Biochemist: This site mixes exposed hydrophobic side chains with negatively charged glutamates, across helices and loops. How does a binder cover the first while accommodating the second? The target is a bacterial 6-O-methylguanine DNA methyltransferase DNA binding domain protein, and the binder is a nanobody.

Target: MRMPENFDAEVYAVVAEIPAGRVVSYKQIARLVGMPDHARRVGRALAEAPAGLPCHRVVNSAGRTVPGWTRQRELLEAEGVRFKTNGCADLARCGWMEIR

Starting nanobody: EVQLVESGGGLVQAGGSLRLFCAASGFTSPPRFLAWLRQAPGKRREWVAYILLEGAANYADSVRDRFTISRDNAKNTVSLQMNSLKPEDTAIYFCAALNIVRDSSGGHLKLQRHWGQGTQVTVSS

Predicted starting complex, target first:
Amino acid sequence: MRMPENFDAEVYAVVAEIPAGRVVSYKQIARLVGMPDHARRVGRALAEAPAGLPCHRVVNSAGRTVPGWTRQRELLEAEGVRFKTNGCADLARCGWMEIR
Amino acid sequence: EVQLVESGGGLVQAGGSLRLFCAASGFTSPPRFLAWLRQAPGKRREWVAYILLEGAANYADSVRDRFTISRDNAKNTVSLQMNSLKPEDTAIYFCAALNIVRDSSGGHLKLQRHWGQGTQVTVSS
């Protein structure tokens, strides 16, 4: 499937819906928009996201926050997201429920 | 049932302006993502502009600085002010909304896309 010109807009629409206290991975977003092999493209879209989107709620598949964004963990913890001892967000407990 | 109904299209001279309106109904809460798309005859449908619930907006390069999207969350309406119109802006313009819903079993999320029937904009030289 060819990448739609509106891919970034669909990524932003998904991110806008992530509830406080939940996290989603880049790969899960890519799957939800119908482009499951495009997790890196999701990351690029979020780097240029409009202000006001809860981009802090997006982590990688291991639960790792963005390197160098130290406030991301603080924002997530303030919303009730739990972190494991290895420094990753606990996707098993705080993941946004089942995306197919 | 979700419905999107566009209005405000018409014939206008190049350099002129039009304002499009879209009424969205059937949502239990305001959609977080509302957009305008357009399709010229024989062409692919393309995004024109979108606006998030909190008011953040973005535009296709071809319309940036000429078009302004806005929304009224209490009325579930979105509008598109189109200034400095060009013949290349001639198209059917569609209002769109994106929802994330759970299936009937309650098991998983999916992305739903809605759009209306469209309103014709014709820009003459």
């Amino acid at each position: 499937m060819r990448m739609p010109e509106n891919f970034d807009a669909e990524v932003y629409a998904v991110v806008a819906e992530i509830p406080a206290g939940r996290v989603v991975s880049y790969k899960q977003i890519a799957r939800l928009v119908g482009m499951p092999d495009h997790a890196r493209r999701v990351g690029r879209a979020l780097a240029e996201a409009p202000a006001g989107l809860p981009c802090h709620r997006v982590v990688n598949s291991a639960g790792r926050t963005v390197p160098g964004w130290t406030r991301q963990r603080e924002l997530l913890e303030a919303e009730g997201v739990r972190f494991k001892t290895n420094g990753c967000a606990d996707l098993a407990r705080c993941g946004w429920m089942e995306i197919r | 049932e979700v419905q999107l109904v566009e209005s405000g299209g018409g014939l206008v001279q190049a350099g002129g302006s039009l304002r499009l309106f879209c009424a969205a109904s059937g949502f239990t809460s305001p959609p977080r993502f509302l957009a305008w798309l357009r399709q010229a005859p024989g062409k692919r449908r393309e995004w024109v502009a979108y606006i998030l619930l909190e008011g953040a907006a973005n535009y296709a390069d071809s319309v940036r600085d000429r078009f302004t999207i806005s929304r009224d969350n209490a009325k579930n309406t979105v509008s598109l002010q189109m200034n400095s119109l060009k013949p290349e802006d001639t198209a059917i313009y569609f209002c769109a909304a994106l929802n994330i819903v759970r299936d009937s079993s309650g098991g998983h999320l999916k992305l739903q896309r809605h759009w209306g029937q469209g309103t014709q904009v014709t820009v003459s030289s």

Structural biologist: We can compare each candidate with the running best, initially that nanobody. All structures and binding outcomes here are computed predictions, not measurements. Changes are always in the binder, and numbering is sequential along each chain, not an antibody scheme.

Biochemist: What happens with p.Leu52Trp in CDR2 and p.Ile100Tyr in CDR3?

Structural biologist: That candidate ranks far lower. Binder Leu52 originally rests against target Leu53, and binder Ile100 against target Val14, Glu17 and Trp96. The aromatic replacements may be too bulky, but there is no reliable pose to check.

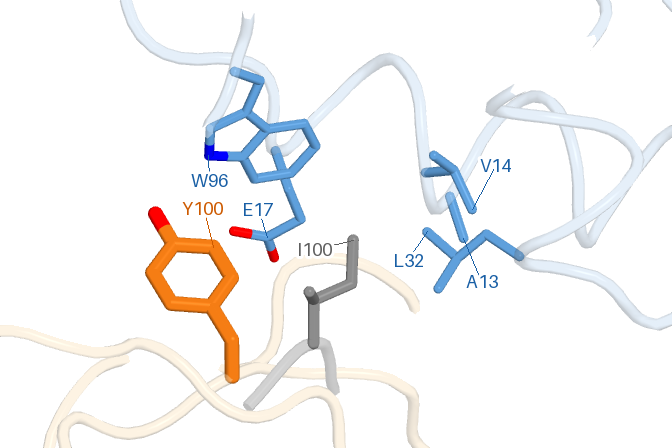
The p.Ile100Tyr change overlaid on the earlier pose, with the old side chain gray, the new orange, and target residues including Val14, Glu17 and Trp96 blue. Dashes in these pictures mark polar contacts in a single prediction; some don't hold up in repeat predictions, and the text doesn't count them.

Biochemist: And p.Arg32Lys in CDR1 with p.His108Thr in CDR3?

Structural biologist: Predicted affinity is essentially unchanged, so neither is kept. Lysine retains arginine's contact with target Glu17 but not its hydrogen bond to the Ala16 backbone. Threonine gives up histidine's contacts with target Glu98 and Arg100. These losses apparently cost little here.

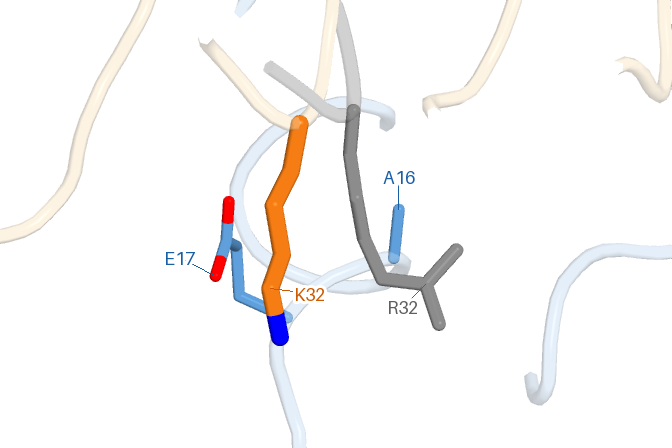
The p.Arg32Lys change beside target Ala16 and Glu17.

Biochemist: What about p.Tyr50Glu in CDR2 and p.Arg113Lys in CDR3?

Structural biologist: The pair is predicted to diminish binding. Binder Tyr50 covers target Ala9 and Tyr12, while binder Arg113 forms a salt bridge with target Glu10. The new pose is uncertain, but a carboxylate on that nonpolar patch could be costly to desolvate.

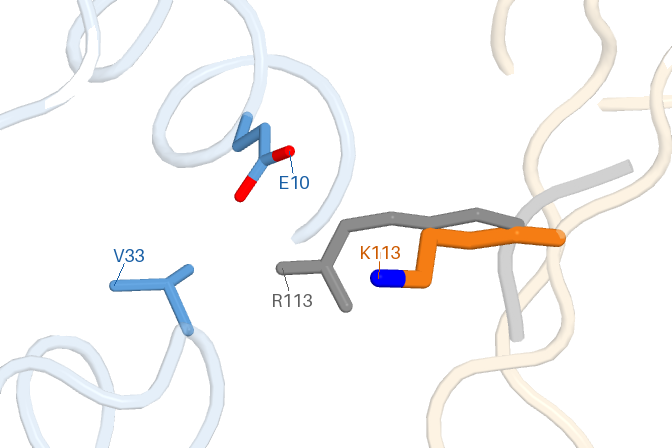
The p.Arg113Lys change overlaid on the earlier pose, near target Glu10 and Val33.

Biochemist: How does p.Arg32Pro fare with p.Glu54Asn in CDR2?

Structural biologist: It ranks higher and becomes the running best. The pose shifts, and proline lies against target Ala13 and Glu17, giving up the Ala16 hydrogen bond. Binder Glu54 has no stable contact, whereas asparagine grazes target Ala51, Gly52 and Leu53. A stiffer CDR1 or one less negative charge could help.

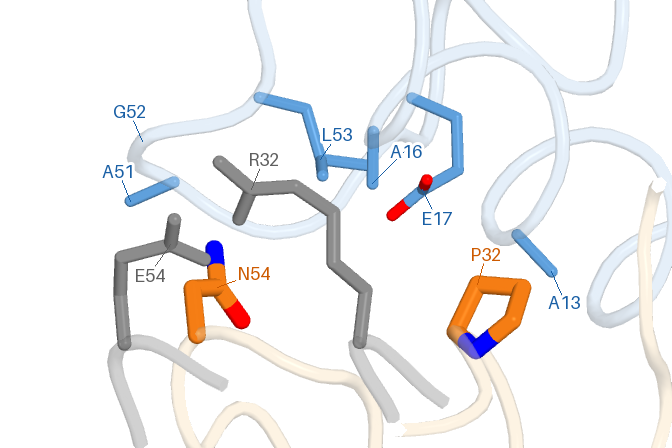
The p.Arg32Pro and p.Glu54Asn changes with target Ala13, Glu17 and Ala51 to Leu53.

Biochemist: From there, what of p.Pro32Trp, p.Tyr50Trp and, in CDR3, p.Leu109Phe?

Structural biologist: The candidate ranks about level and is set aside. In a shifted pose, binder Trp32 trades target Ala13 and Glu17 for Ala16. Binder Trp50 reaches beyond target Ala9 to Tyr12 and Pro50, and phenylalanine keeps leucine's contacts with target Trp96 and Met97. Larger rings bring no net advantage.

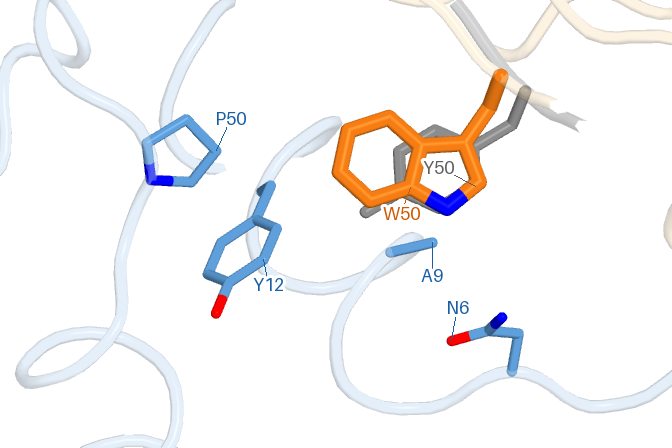
The p.Tyr50Trp change among target Asn6, Ala9, Tyr12 and Pro50.

Biochemist: And p.Tyr50Val with p.Lys110Tyr in CDR3?

Structural biologist: Predicted affinity decreases sharply. In the running best, binder Tyr50 meets target Ala9, and binder Lys110 only brushes target Leu32. Valine may be too short to replace the ring, though without a dependable pose the cause remains open.

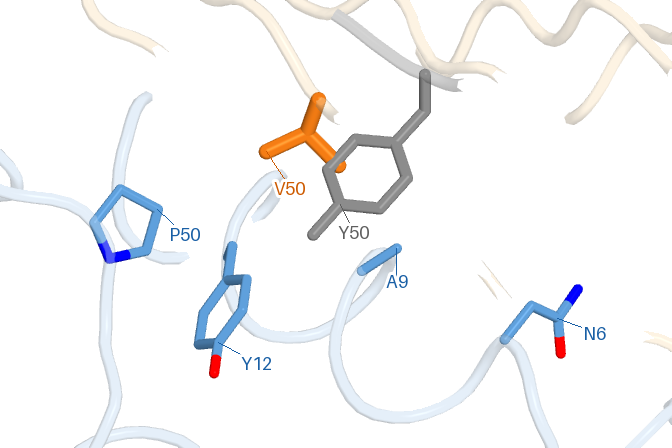
The p.Tyr50Val change near target Ala9 and Tyr12.

Biochemist: What do p.Phe33Val in CDR1 and p.Ile100Val do?

Structural biologist: They are predicted to boost binding greatly, and both carry forward. Binder Val33 keeps target Ala13 but releases Ala9, while binder Val100 retains target Val14, Glu17 and Trp96. Elsewhere, binder Leu37, Arg45 and Leu52 gain target Met3, Pro4 and Pro50, respectively, although binder Leu111 loses target Leu32. Smaller side chains may let the nanobody settle more comfortably against the helix.

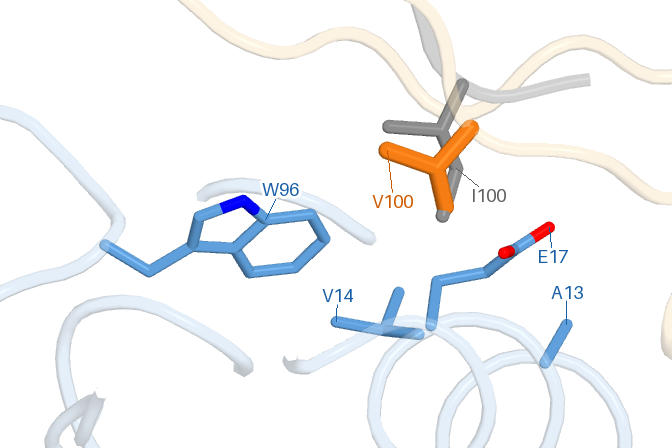
The p.Ile100Val change with target Ala13, Val14, Glu17 and Trp96.

Biochemist: How about p.Pro32Lys with p.His108Thr?

Structural biologist: That ranks lower. Lysine gains a salt bridge to target Glu17 but exchanges Ala13 for Ala16, and threonine loses histidine's hydrogen bond to target Glu98. The new charge pair may not repay those losses.

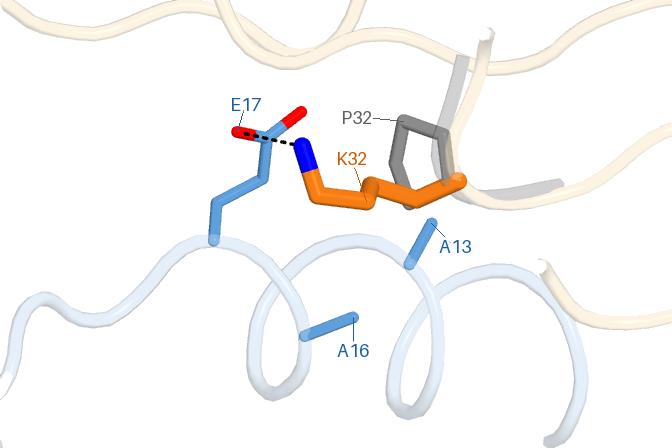
The p.Pro32Lys change beside target Ala13, Ala16 and Glu17.

Biochemist: Within CDR3, what about p.Asn99Gly, p.Gly107Ser and p.Leu109Pro?

Structural biologist: Predicted affinity holds steady, and the running best stays. Binder Gly99 loses a faint contact with target Glu17, while binder Ser107 turns a light touch on target Glu98 into a backbone hydrogen bond. Proline keeps target Trp96 and Met97 but loses Leu32. Gains and losses plausibly cancel.

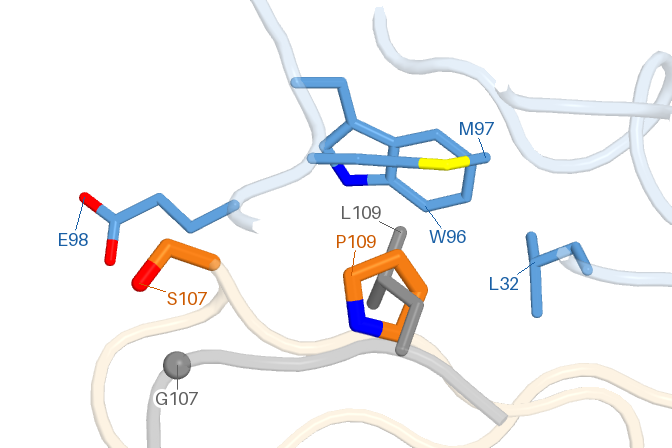
The p.Leu109Pro and p.Gly107Ser changes with target Leu32, Trp96, Met97 and Glu98.

Biochemist: And p.Val33Gln, p.Tyr50Asn and p.Leu52Tyr together?

Structural biologist: They rank much lower. Beforehand, valine contacts target Ala13, tyrosine target Asn6, Ala9 and Tyr12, and leucine target Pro50 and Leu53. No trustworthy pose emerges, so I can only infer that two amides and a larger ring suit this mostly nonpolar surface poorly.

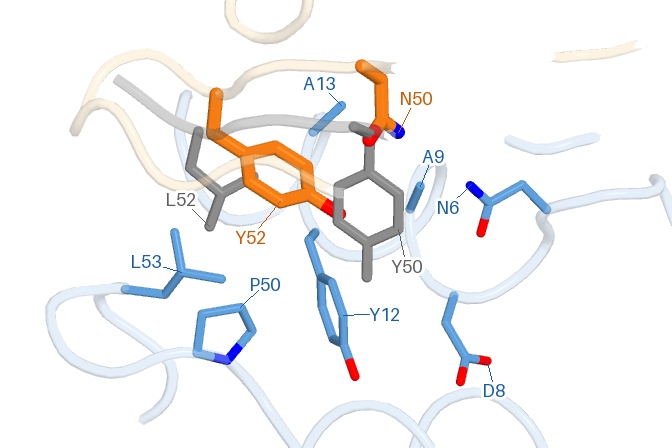
The p.Leu52Tyr and p.Tyr50Asn changes near target Ala9, Tyr12, Pro50 and Leu53.

Biochemist: What comes of p.Tyr50Trp with p.Leu111Arg in CDR3?

Structural biologist: Predicted affinity decreases. Tryptophan keeps target Ala9 and Tyr12 but loses Asn6. Where leucine lies against target Glu10 and Val33, arginine forms salt bridges with Glu5 and Glu10 and a hydrogen bond to the Val33 backbone. Binder Arg113 loses its own bond to that backbone, so the two arginines may compete.

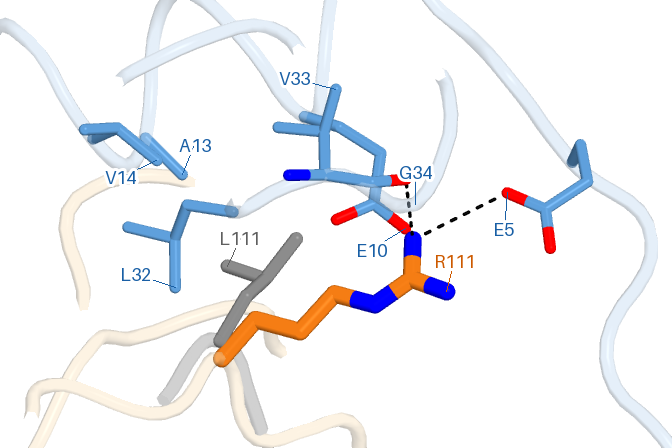
The p.Leu111Arg change among target Glu5, Glu10 and Val33.

Biochemist: What about p.Tyr50Leu, p.Leu52Ile and p.Leu109Val?

Structural biologist: Predicted affinity increases, making this the running best. Binder Leu50 keeps target Ala9 and Tyr12, and binder Ile52 keeps target Pro50 and Leu53. Binder Val109 stays on target Trp96, trades Leu32 and Met97 for Glu98 and Ile99, and hydrogen bonds with Glu98, backbone to backbone. The pose shifts away from target Met3 and Pro4, while binder Asn58 gains target Pro50 and a hydrogen bond to the Glu48 backbone. Compact aliphatic groups may permit this seating, but no single change can take the credit.

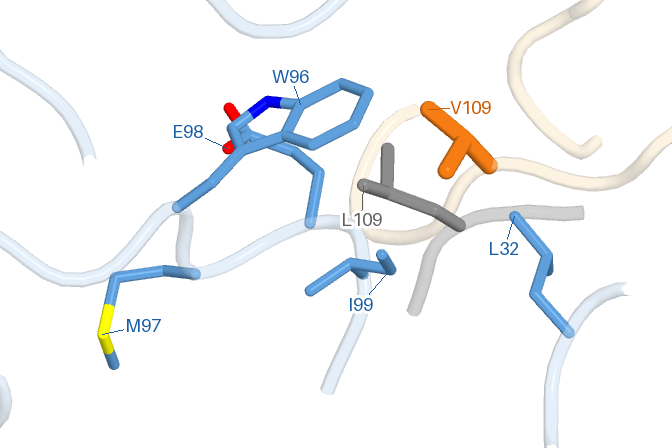
The p.Leu109Val change with target Leu32 and Trp96 to Ile99.

Biochemist: And p.Ala56Met in CDR2 with p.Leu98Tyr in CDR3?

Structural biologist: The ranking is about the same, so neither carries forward. Methionine touches target Ala51 where alanine touches Pro50. Tyrosine retains leucine's contacts with target Ala9 and Glu10 but loses Ala13. The extra bulk seems merely tolerated.

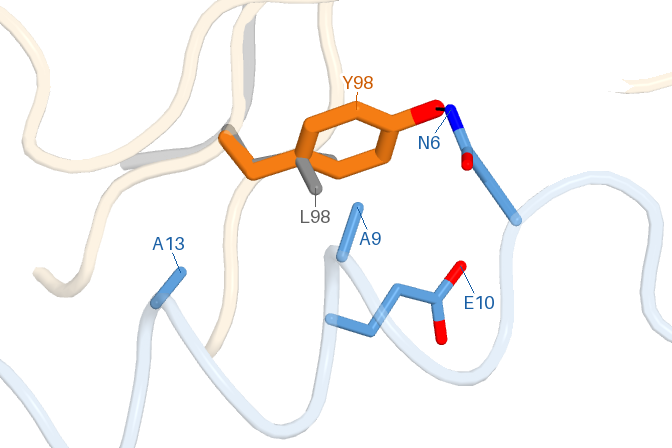
The p.Leu98Tyr change beside target Ala9, Glu10 and Ala13.

Biochemist: How do p.Val100Tyr, p.Arg102Lys and p.Val109His fare in CDR3?

Structural biologist: They are predicted to diminish binding greatly. Tyrosine extends beyond target Glu17 to Val14, Leu32 and Trp96. However, lysine loses arginine's salt bridge to target Glu98, and histidine keeps only target Trp96, losing the backbone hydrogen bond. Binder Pro32 and Leu98 also lose helix contacts, suggesting that added bulk disturbs the wider fit.

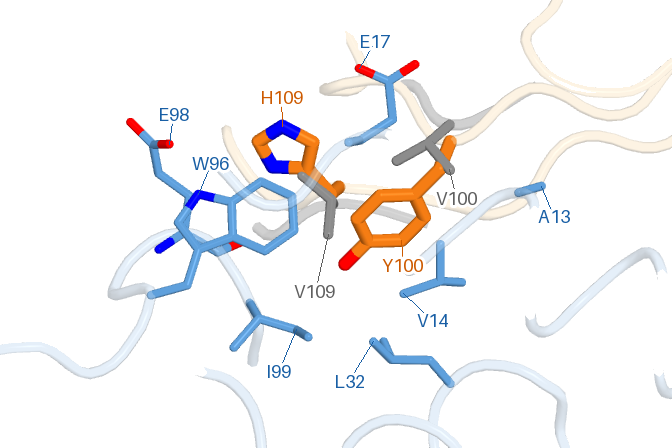
The p.Val100Tyr and p.Val109His changes with target Val14, Glu17, Trp96 and Glu98.

Biochemist: What happens with p.Ala56Ile, p.Leu98Arg and p.Arg102His?

Structural biologist: This candidate ranks far lower. It replaces alanine on target Pro50, leucine on target Ala9, Glu10 and Ala13, and the arginine paired with target Glu98. Burying a charge by the alanines or losing that salt bridge could hurt, but the pose is too uncertain to tell.

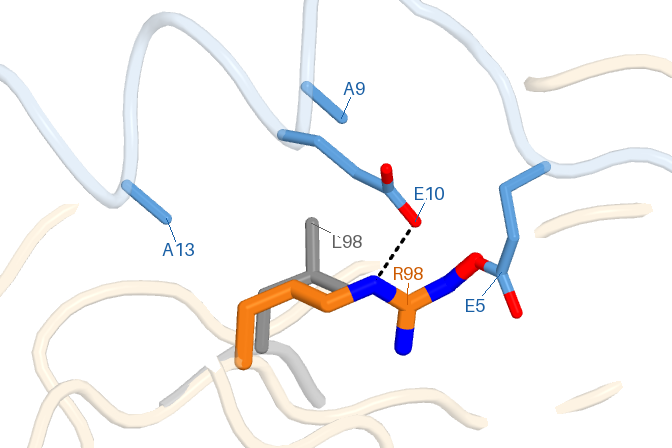
The p.Leu98Arg change near target Glu5, Ala9, Glu10 and Ala13.

Biochemist: And p.Ala56Phe with p.Arg113Tyr?

Structural biologist: There is a large decrease in predicted affinity. Phenylalanine adds target Tyr12 to the Pro50 contact, but binder Val33 and Leu50 lose target Tyr12, and binder Ile52 loses target Pro50, as though displaced. The new tyrosine hydrogen bonds to target Glu10, without arginine's salt bridge or its bond to the target Val33 backbone. Either change could be responsible.

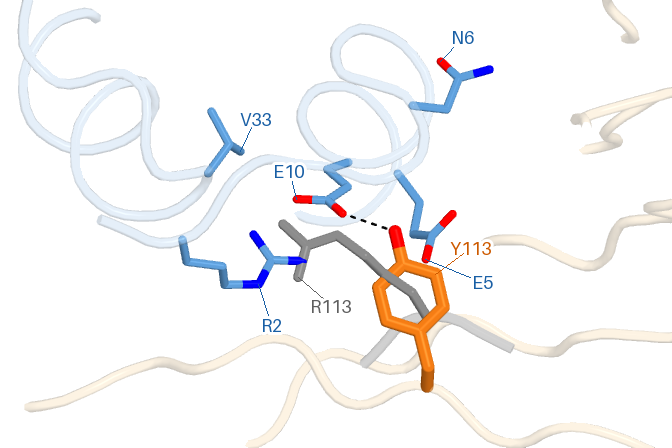
The p.Arg113Tyr change among target Glu5, Glu10 and Val33.

Biochemist: What do p.His108Arg and p.Leu111Phe do?

Structural biologist: They leave predicted affinity much the same and are not kept. Arginine, like histidine, rests against target Arg100. Phenylalanine keeps target Glu10 and Val33 and adds Ala13, Val14 and Leu32, but binder Leu98 loses target Ala13. The ring may partly take over surface already covered.

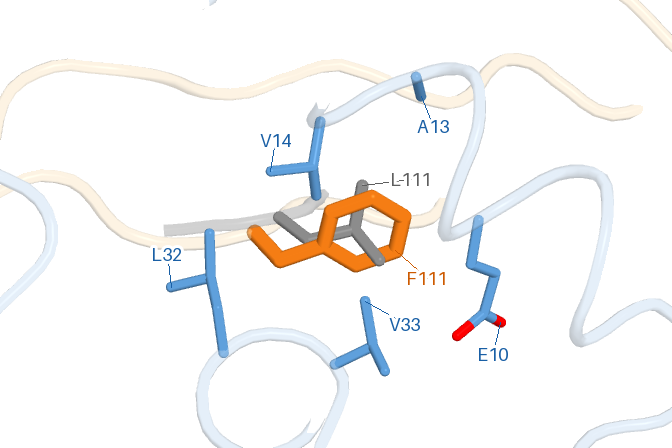
The p.Leu111Phe change with target Glu10, Ala13, Val14, Leu32 and Val33.

Biochemist: How about p.Leu50Asn with p.Val109Tyr?

Structural biologist: The pair ranks lower. Asparagine still meets target Ala9 and Tyr12, though a polar amide probably suits them less well. Tyrosine preserves the target Trp96 contact and Glu98 backbone bond but loses Ile99, and binder Arg102 no longer lies against target Glu98.

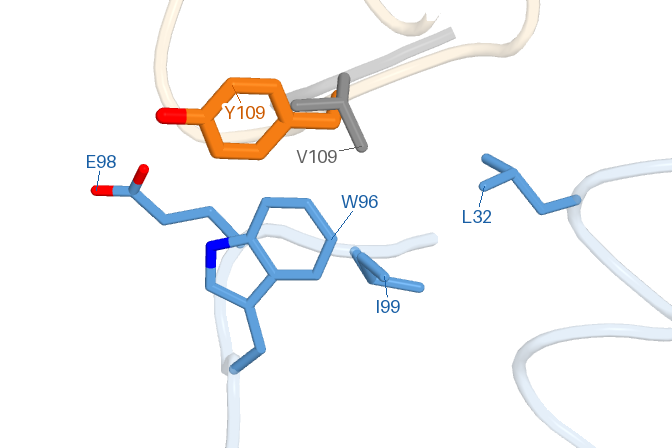
The p.Val109Tyr change beside target Trp96, Glu98 and Ile99.

Biochemist: Which design ranks highest overall?

Structural biologist: The one carrying p.Arg32Pro, p.Phe33Val, p.Tyr50Leu, p.Leu52Ile, p.Glu54Asn, p.Ile100Val and p.Leu109Val. It ranks far higher than the start, with a confidently predicted interface.

Its sequence: EVQLVESGGGLVQAGGSLRLFCAASGFTSPPPVLAWLRQAPGKRREWVALIILNGAANYADSVRDRFTISRDNAKNTVSLQMNSLKPEDTAIYFCAALNVVRDSSGGHVKLQRHWGQGTQVTVSS

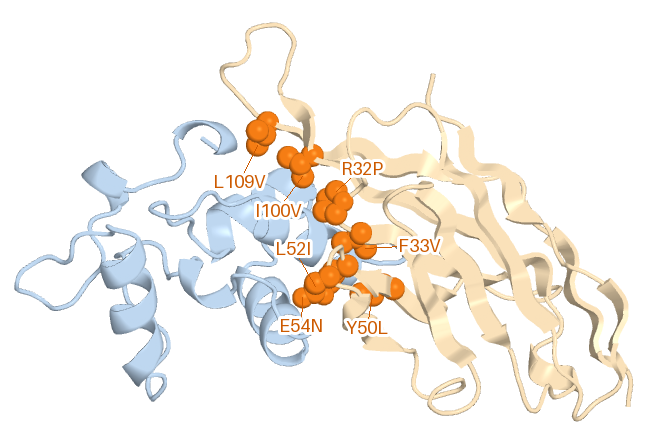
The whole final complex, with the target pale blue, the binder pale orange and side chains that differ from the start as orange spheres.

Biochemist: So what does this target want from a binder?

Structural biologist: The predictions favor compact nonpolar side chains against the target helix from Ala9 to Glu17: binder Pro32, Val33, Leu50, Leu98 and Val100, with Leu111 alongside. On one flank, binder Ile52 and Ala56 cover the target loop around Pro50, while binder Asn54 and Asn58 hydrogen bond to the backbones of target Ala51 and Glu48. On the other, binder Val109 meets target Trp96 and Ile99 and pairs with the Glu98 backbone. Binder Arg102 and Arg113 answer the charges of target Glu98 and Glu10, respectively.

They disfavor combinations with aromatics at binder positions 52 or 100, with glutamate, asparagine or valine at 50, or without one of those arginines. Rings can be tolerated at 50, 98, 109 and 111, but extra contacts or salt bridges alone do not ensure a higher rank. Because every candidate combines changes, these preferences for individual positions remain inferences.